Researcher: The target is an RpiB/LacA/LacB family sugar-phosphate isomerase from the Terrabacteria group, with this sequence: MVRPLADAVARGDVERGIFFCGSGIGPAVAANKIPGVRAAVVENEWSARDGVEHVDVNLLTLGERVIGESLAKSIVDAYLSAKVQGGRHERRRDQIRAMESSPRAEREETKLLKGRVP

The starting binder is a 125-residue nanobody: QVQLVESGGGSVQAGGSLRLSCAASGKTSSLQLMGWFRQAPGKEREGVAALIRKIDSPYYADSVKGRFTVSLDNAKNTVYLQMNSLKPEDTALYYCAATTFVYDGPLNEGSYAYWGQGTQVTVSA

This is the structural model for those sequences.
């Protein structure tokens, strides 16, 4: 189950995690439901590096039925060695973070807290 | 629950070799990252070598590359550290560590959930 790893990433107990599974797709979708998790399934080292550098992907999923051992090594190496890039890429991450904190949901909650009147 | 027991430490002259073993017991099939750390007197514990089990991928600290080799015997649930061309600065208490997921980095001690008690390696000039 990817949930324990996703929870640890979301809490900040670890910076990044890697999960091996069949195709990688289901676990990535599931992990992305947890606020603060940025999960991606990748099939090459370029996408693994890009995901960290531009998006700060903090949970990588690898499909054991999709990629072989040699490619998996390259992907893991690229992912673990990559560094988050600043500048214009920070805006992309801010946009993703904003989607997790829905403006509509935030406004509704704020209204309820302010609207308590005798 | 996982238990780790190191063995193979000892004293050797500079240039010599030692092979450390770490026997894992308990729920070992869930382990994906296994590594070796060391702590010299008065210093912080540092990562030495690690292995990602699923892809048999080793990682080494720069200070030991080309001299140390990490390997795994899945049938025995035992990870090894072959240490060649030992130097006095390799003197330390060596710990085996393992965890169920690959976290932050293979040589970052914060990635590891389970730890052995350590085995002493002493390299004399």
């Amino acid at each position: 189950m990817v949930r324990p790893l996703a929870d640890a990433v979301a809490r900040g107990d670890v910076e990044r995690g890697i999960f091996f599974c069949g195709s990688g797709i289901g676990p990535a979708v599931a992990a992305n439901k947890i606020p603060g998790v940025r999960a991606a399934v990748v099939e090459n080292e370029w996408s693994a590096r890009d995901g960290v550098e531009h998006v700060d992907v903090n949970l990588l999923t690898l499909g054991e039925r999709v990629i072989g051992e040699s490619l998996a090594k390259s992907i893991v190496d690229a992912y673990l060695s990559a560094k988050v890039q600043g500048g214009r890429h920070e805006r992309r991450r801010d946009q993703i973070r904003a989607m997790e904190s829905s403006p509509r949901a935030e406004r509704e909650e704020t209204k309820l807290l302010k609207g308590r009147v005798p | 629950q996982v238990q780790l027991v190191e063995s193979g430490g000892g004293s050797v002259q500079a240039g010599g070799s030692l092979r450390l073993s770490c026997a894992a017991s308990g729920k070992t099939s869930s382990l994906q990252l296994m590594g070796w750390f060391r702590q010299a007197p008065g210093k912080e514990r540092e990562g030495v070598a690690a292995l990602i089990r699923k892809i048999d991928s080793p990682y080494y600290a720069d200070s030991v590359k080309g001299r140390f080799t990490v390997s795994l015997d899945n049938a025995k649930n035992t990870v090894y550290l072959q240490m060649n061309s030992l130097k006095p600065e390799d003197t330390a208490l060596y710990y085996c560590a393992a965890t169920t997921f690959v976290y932050d980095g293979p040589l970052n001690e914060g990635s590891y959930a389970y730890w052995g008690q350590g085995t002493q390696v002493t390299v004399s000039a």

Where does it sit?

Modeller: Across a site made of target strand residues Gly17 to Phe20 and the surrounding helices and loops. Numbering runs sequentially along each chain, without an antibody scheme. All structures and binding effects here are computed, and none has been tested experimentally.

Researcher: How's binding affected by the substitution V102Q, in CDR3?

Modeller: Negatively, the prediction says. Binder Val102 makes a backbone hydrogen bond with target Ile18 and rests against that residue. Polar glutamine probably suits this greasy neighbour less well, though the variant has no reliable pose to inspect. The starting sequence remains the working design.

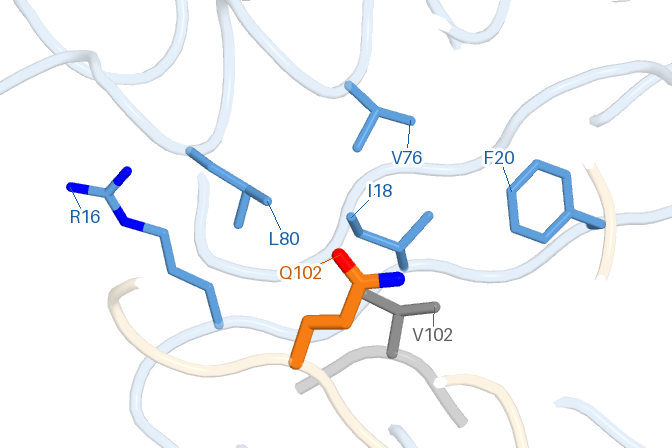
V102Q, with the old side chain gray, the new one orange, and target residues including Ile18 and Phe20 blue. Dashes in these pictures mark polar contacts in a single prediction; only those that persist from model to model count as bonds in the text.

Researcher: How does D104Y with G105H alter the way the binder recognises the target?

Modeller: Predicted recognition is about unchanged, so neither is kept. In CDR3, Asp104 hydrogen-bonds to the backbone of target Glu15 and Arg16, but brings its negative charge close to that of Glu15. Tyrosine removes the charge and lies against target Glu15, Arg16 and Leu80, retaining only the backbone-to-backbone bond with Arg16. Binder Tyr59 also gains Leu80, while His105 loses glycine's faint touch there. Gains and losses may cancel.

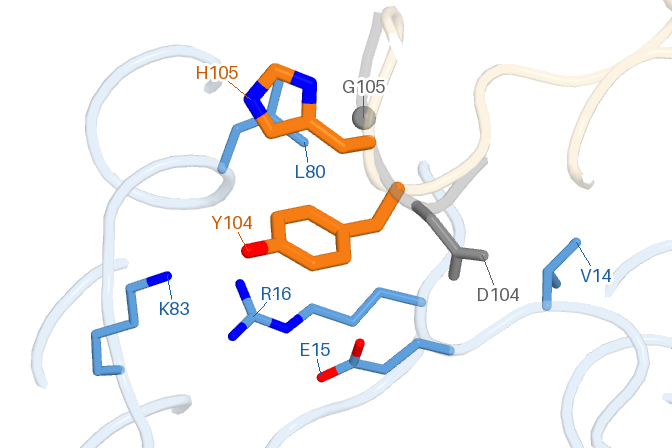
D104Y and G105H, with target Glu15, Arg16 and Leu80.

Researcher: Rate D104A with G105R as a modification to binding.

Modeller: Beneficial, most likely, going by the prediction. Binder Ala104 sits against target Arg16 and keeps their backbone bond, giving up aspartate's other hydrogen bonds. Arg105 forms a salt bridge with target Glu15, and binder Tyr59 again reaches target Leu80. Replacing repulsion with attraction plausibly helps, though neither substitution can take the credit alone. Both enter the working design.

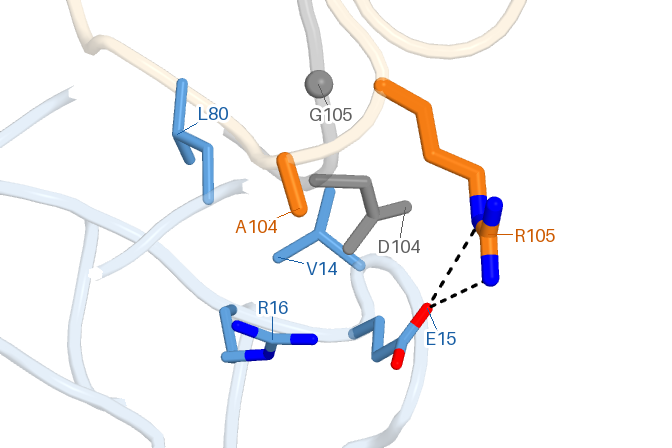
D104A and G105R, with target Glu15, Arg16 and Leu80.

Researcher: Assess whether S111H damages binding.

Modeller: It doesn't; predicted binding improves. Ser111 in CDR3 has no lasting contact with the target, whereas histidine reaches target Val14. The larger ring probably covers hydrophobic surface that serine leaves open. S111H is carried forward.

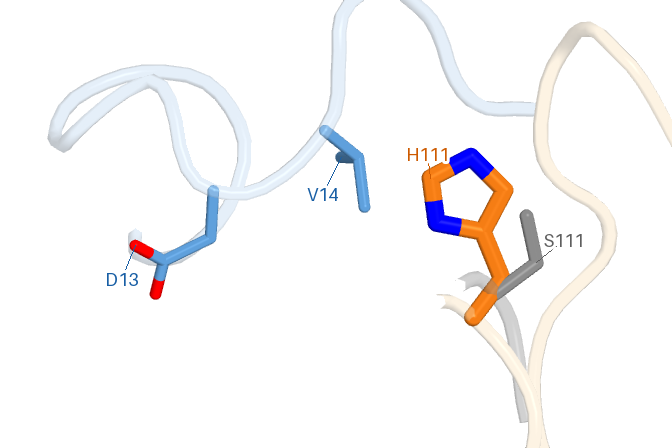
S111H, with target Asp13 and Val14.

Researcher: Is V102I predicted to strengthen or weaken binding?

Modeller: Neither; predicted binding stays about the same. Isoleucine preserves valine's backbone bond and packing with target Ile18, and extends to target Phe20. There seems to be room for a slightly larger branched hydrophobe, but no clear reward. Val102 stays.

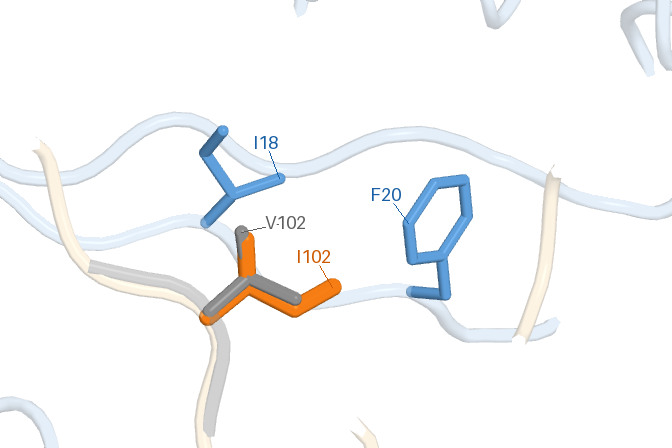
V102I, with target Ile18 and Phe20.

Researcher: How's binding affected by I55D together with V102I?

Modeller: Very negatively in the prediction, and the design is dropped. Ile55 in CDR2 nestles among target Phe20, Ala72, Lys73 and Val76, while the variant cannot be placed with confidence. Since V102I alone is neutral, aspartate is the likely cause: burying a charge against largely nonpolar surface is costly.

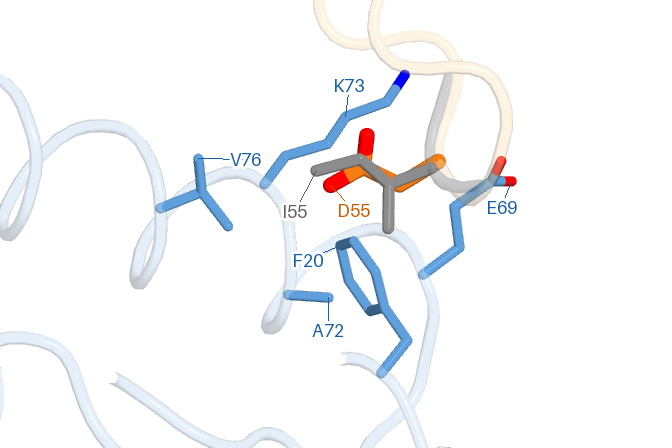
I55D laid onto the earlier design's pose, with target Phe20, Ala72, Lys73 and Val76.

Researcher: How does F101Y with V102H alter recognition?

Modeller: Predicted recognition worsens sharply, so neither is kept. Phe101 in CDR3 lies against target Pro4, Leu5 and Phe19, and its neighbour Val102 against target Ile18. Both substitutions bring polar groups to hydrophobic contacts, which may be the trouble. No dependable pose emerges, and their effects cannot be separated.

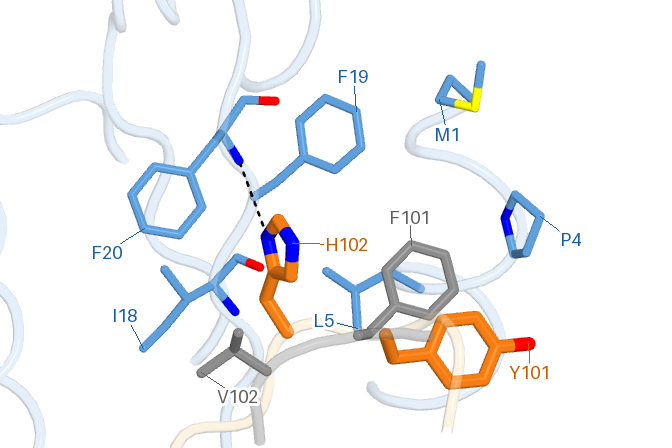
F101Y and V102H, with target Pro4, Leu5, Ile18 and Phe19.

Researcher: Rate K54G combined with F101N.

Modeller: Very harmful to predicted binding, most likely. Lys54 in CDR2 leans on target Phe20 and forms a salt bridge with target Glu64, and glycine has no side chain for either job. Asparagine meanwhile replaces the binder's ring at 101 with a small polar group. Either loss could matter, and the variant's placement is uncertain. The working design stands.

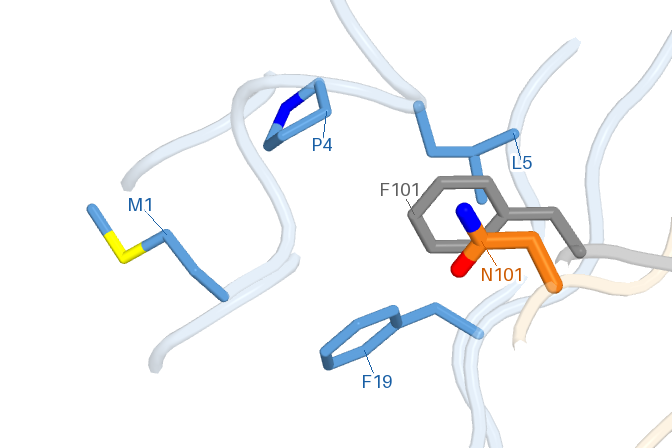
F101N, with target Pro4, Leu5 and Phe19.

Researcher: Assess whether Y103V damages binding.

Modeller: It doesn't; modelled binding improves. Tyr103 in CDR3 touches target Leu5 and Val14, and valine keeps only Val14. Elsewhere, Gln32 in CDR1 now meets target Phe19 and Phe20 and hydrogen-bonds to the Phe20 backbone. Binder Phe101 loses target Phe19, and binder Tyr59 loses its hydrogen bond to target Asp77 and its contact with Leu80. The smaller side chain may let the binder settle more favourably against the strand. Y103V joins the working design.

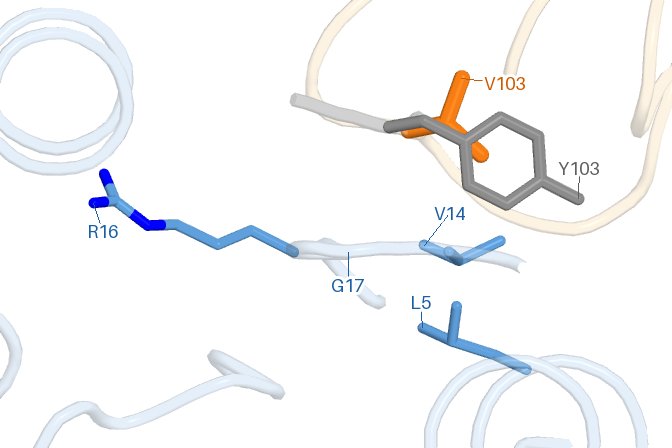
Y103V, with target Leu5 and Val14.

Researcher: Is F101E predicted to strengthen or weaken binding?

Modeller: Predicted to weaken it greatly. Glutamate keeps phenylalanine's contact with target Leu5 but loses Pro4. Binder Gln32 lets go of the strand, although Tyr59 regains target Asp77 and Leu80. A charge probably fits this hydrophobic patch poorly, and Phe101 stays.

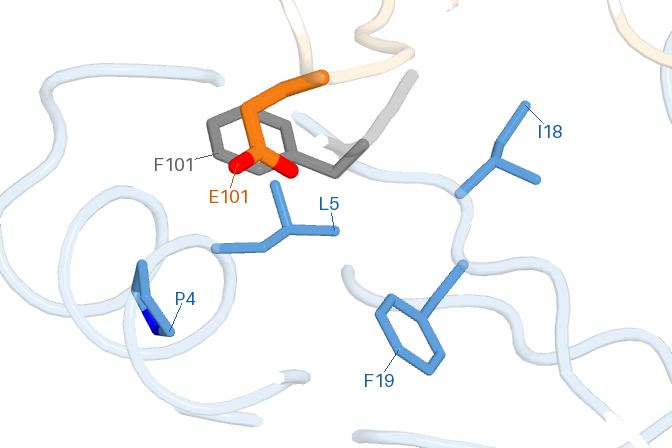
F101E, with target Pro4, Leu5, Ile18 and Phe19.

Researcher: How's binding affected by S57A with V102I?

Modeller: Negatively, as modelled, so both are left out. Ser57 in CDR2 only grazes target Lys73, and alanine makes no stable contact. Ile102 matches valine, which by now touches both target Ile18 and Phe20. Binder Ile52 loses Phe20, and binder Asp56 is no longer close to target Glu69. A shift in CDR2 caused by S57A is plausible, but V102I's neutral result comes from an earlier working design, so the blame is uncertain.

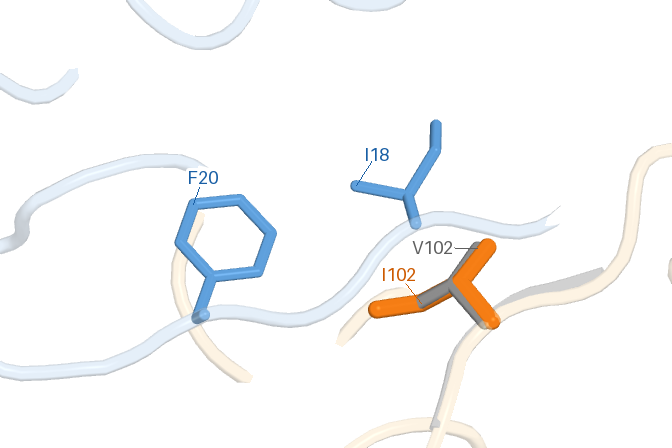
V102I, with target Ile18 and Phe20.

Researcher: How does G110K alter recognition?

Modeller: Recognition is predicted to be essentially unchanged. Gly110 in CDR3 has no regular partner, while lysine reaches target Asp13 and forms a salt bridge. Such a pair may barely repay the cost of shedding water and restraining a flexible side chain. The substitution isn't adopted.

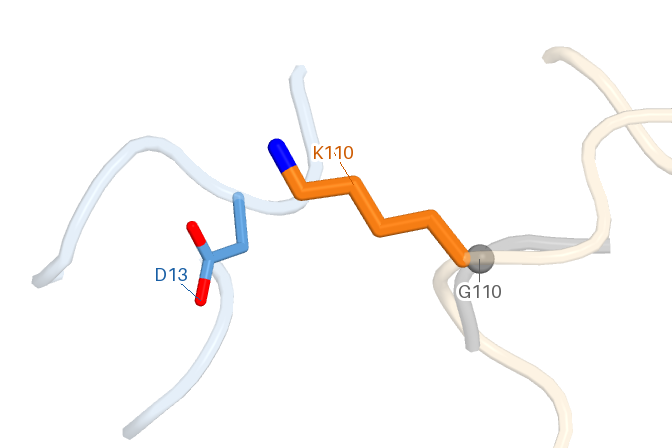
G110K, with target Asp13.

Researcher: Rate P58G as a modification to binding.

Modeller: Neutral, most likely, by the prediction. Neither proline nor glycine at this CDR2 position engages the target consistently, and the added backbone freedom seems to matter little. Pro58 remains.

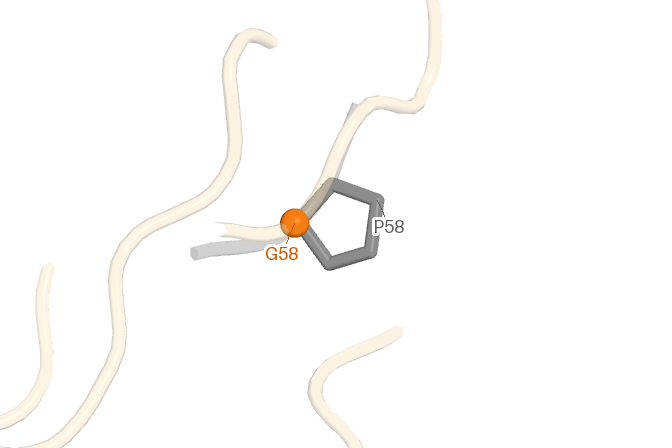
P58G, with no target residue near enough to be drawn.

Researcher: Assess whether V103L damages binding.

Modeller: It doesn't; predicted binding is stable. Leucine rests on target Val14 just as valine does. Binder His111 gains contact with target Ala8 but loses a hydrogen bond to the backbone of target Asp13, perhaps an even trade. Either aliphatic side chain appears to serve, and Val103 is retained.

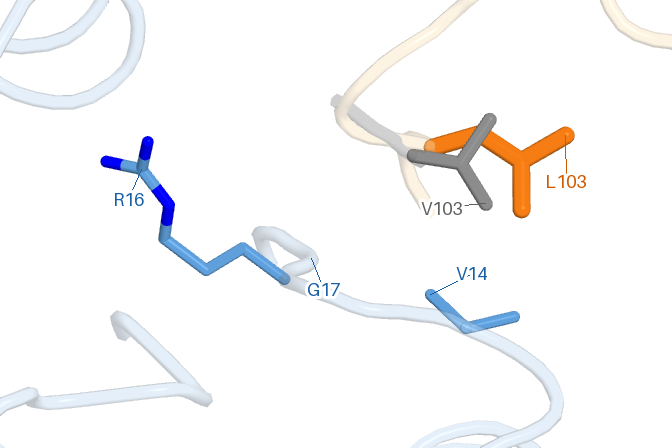
V103L, with target Val14, Arg16 and Gly17.

Researcher: Is K54A predicted to strengthen or weaken binding?

Modeller: Predicted to weaken it severely. Alanine still touches target Phe20, but lysine's packing and salt bridge with target Glu64 disappear. Binder Gln32 also loses target Phe19 and its hydrogen bond to Phe20. This single substitution suggests that the long, positive side chain helps anchor the binder, and Lys54 stays.

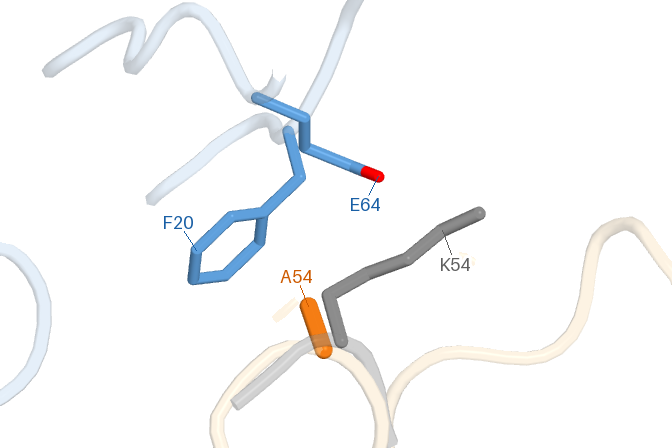
K54A, with target Phe20 and Glu64.

Researcher: How's binding affected by F101L?

Modeller: Negatively, with a large predicted loss. Leucine holds on to target Leu5 but not Pro4, and binder Gln32 again leaves the strand as Tyr59 recovers target Asp77 and Leu80. Being hydrophobic is apparently not enough here; the size and flat shape of the ring probably matter. The working design keeps Phe101.

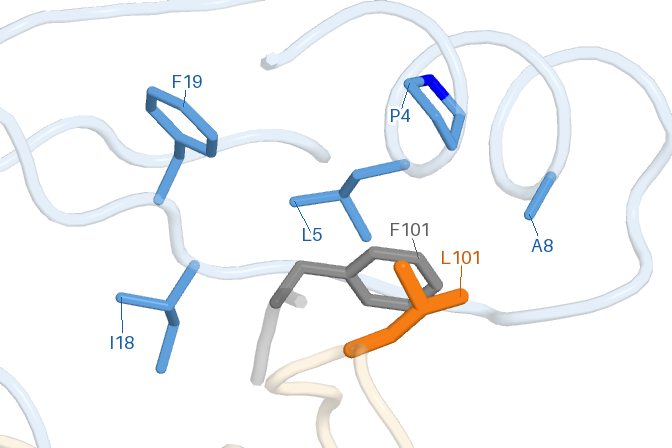
F101L, with target Pro4, Leu5, Ala8 and Phe19.

Researcher: How does D56L alter recognition?

Modeller: Computed recognition stays much the same. Asp56 in CDR2 sits near the like charge of target Glu69, and leucine removes that pairing while only brushing the glutamate. The repulsion may be mild to begin with, perhaps screened by water. D56L is not carried forward.

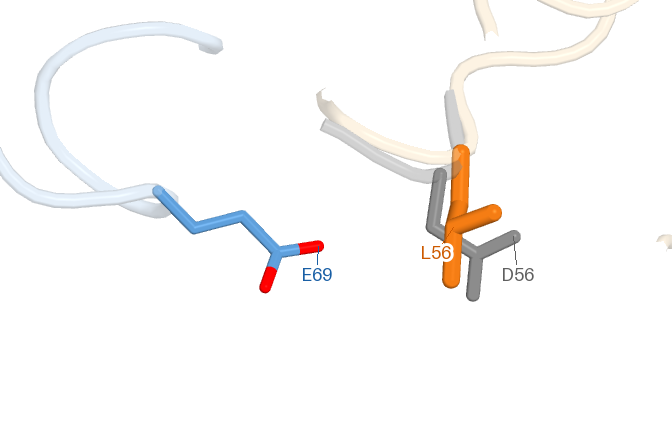
D56L, with target Glu69.

Researcher: Rate F101R as a modification to binding.

Modeller: Strongly harmful, the prediction suggests, so it is set aside. Arginine gives up phenylalanine's packing against target Pro4 and Leu5 and brings a positive charge near target Arg11. Binder Gln32 loses its strand contacts, while Tyr59 returns to target Asp77 and Leu80. Repulsion may add to the harm, but loss of the plain phenyl ring is common to every variant here.

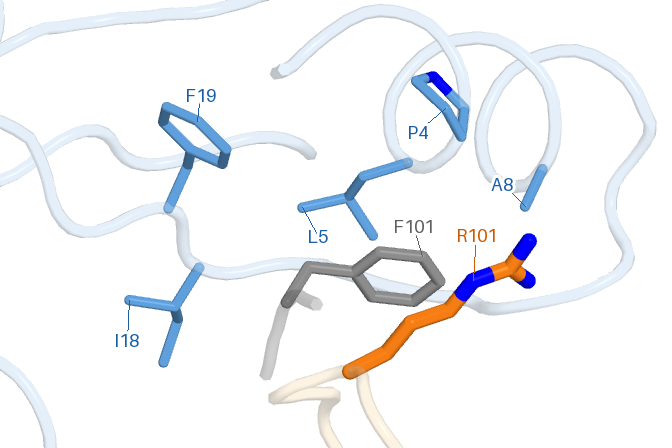
F101R, with target Pro4, Leu5, Ala8 and Phe19.

Researcher: Which design is best overall?

Modeller: The one carrying Y103V, D104A, G105R and S111H, which is predicted to bind far better than the start and has a confidently modelled interface: QVQLVESGGGSVQAGGSLRLSCAASGKTSSLQLMGWFRQAPGKEREGVAALIRKIDSPYYADSVKGRFTVSLDNAKNTVYLQMNSLKPEDTALYYCAATTFVVARPLNEGHYAYWGQGTQVTVSA

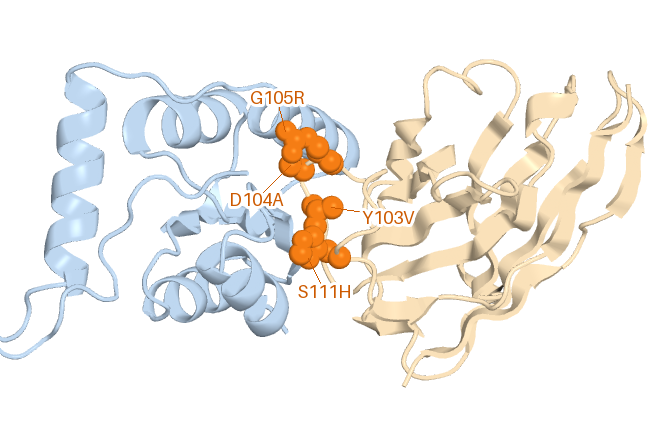
The whole final complex, with the target pale blue, the binder pale orange and the side chains that differ from the start as orange spheres.

Researcher: What does this target want from a binder?

Modeller: The predictions favour a hydrophobic core with well-placed charges around it. On the binder, that means phenylalanine at 101 against target Pro4 and Leu5, valine or isoleucine at 102 against target Ile18 and Phe20, and isoleucine at 55 between target Phe20 and the helix bearing Val76. Backbone hydrogen bonds tie binder positions 102 and 104 to target Ile18 and Arg16. Valine or leucine at 103 covers target Val14 and seems to let binder Gln32 reach the strand.

Around that core, they favour binder Lys54 paired with target Glu64, Ala104 and Arg105 together beside target Glu15, and His111 against target Asp13 and Val14. Adding a salt bridge from binder position 110 or removing the charge at 56 brings no clear predicted gain. The changes to avoid are replacing Phe101, even with leucine, trimming Lys54, and putting a charge at 55 or a polar side chain at 102, with a more tentative caution against altering Ser57.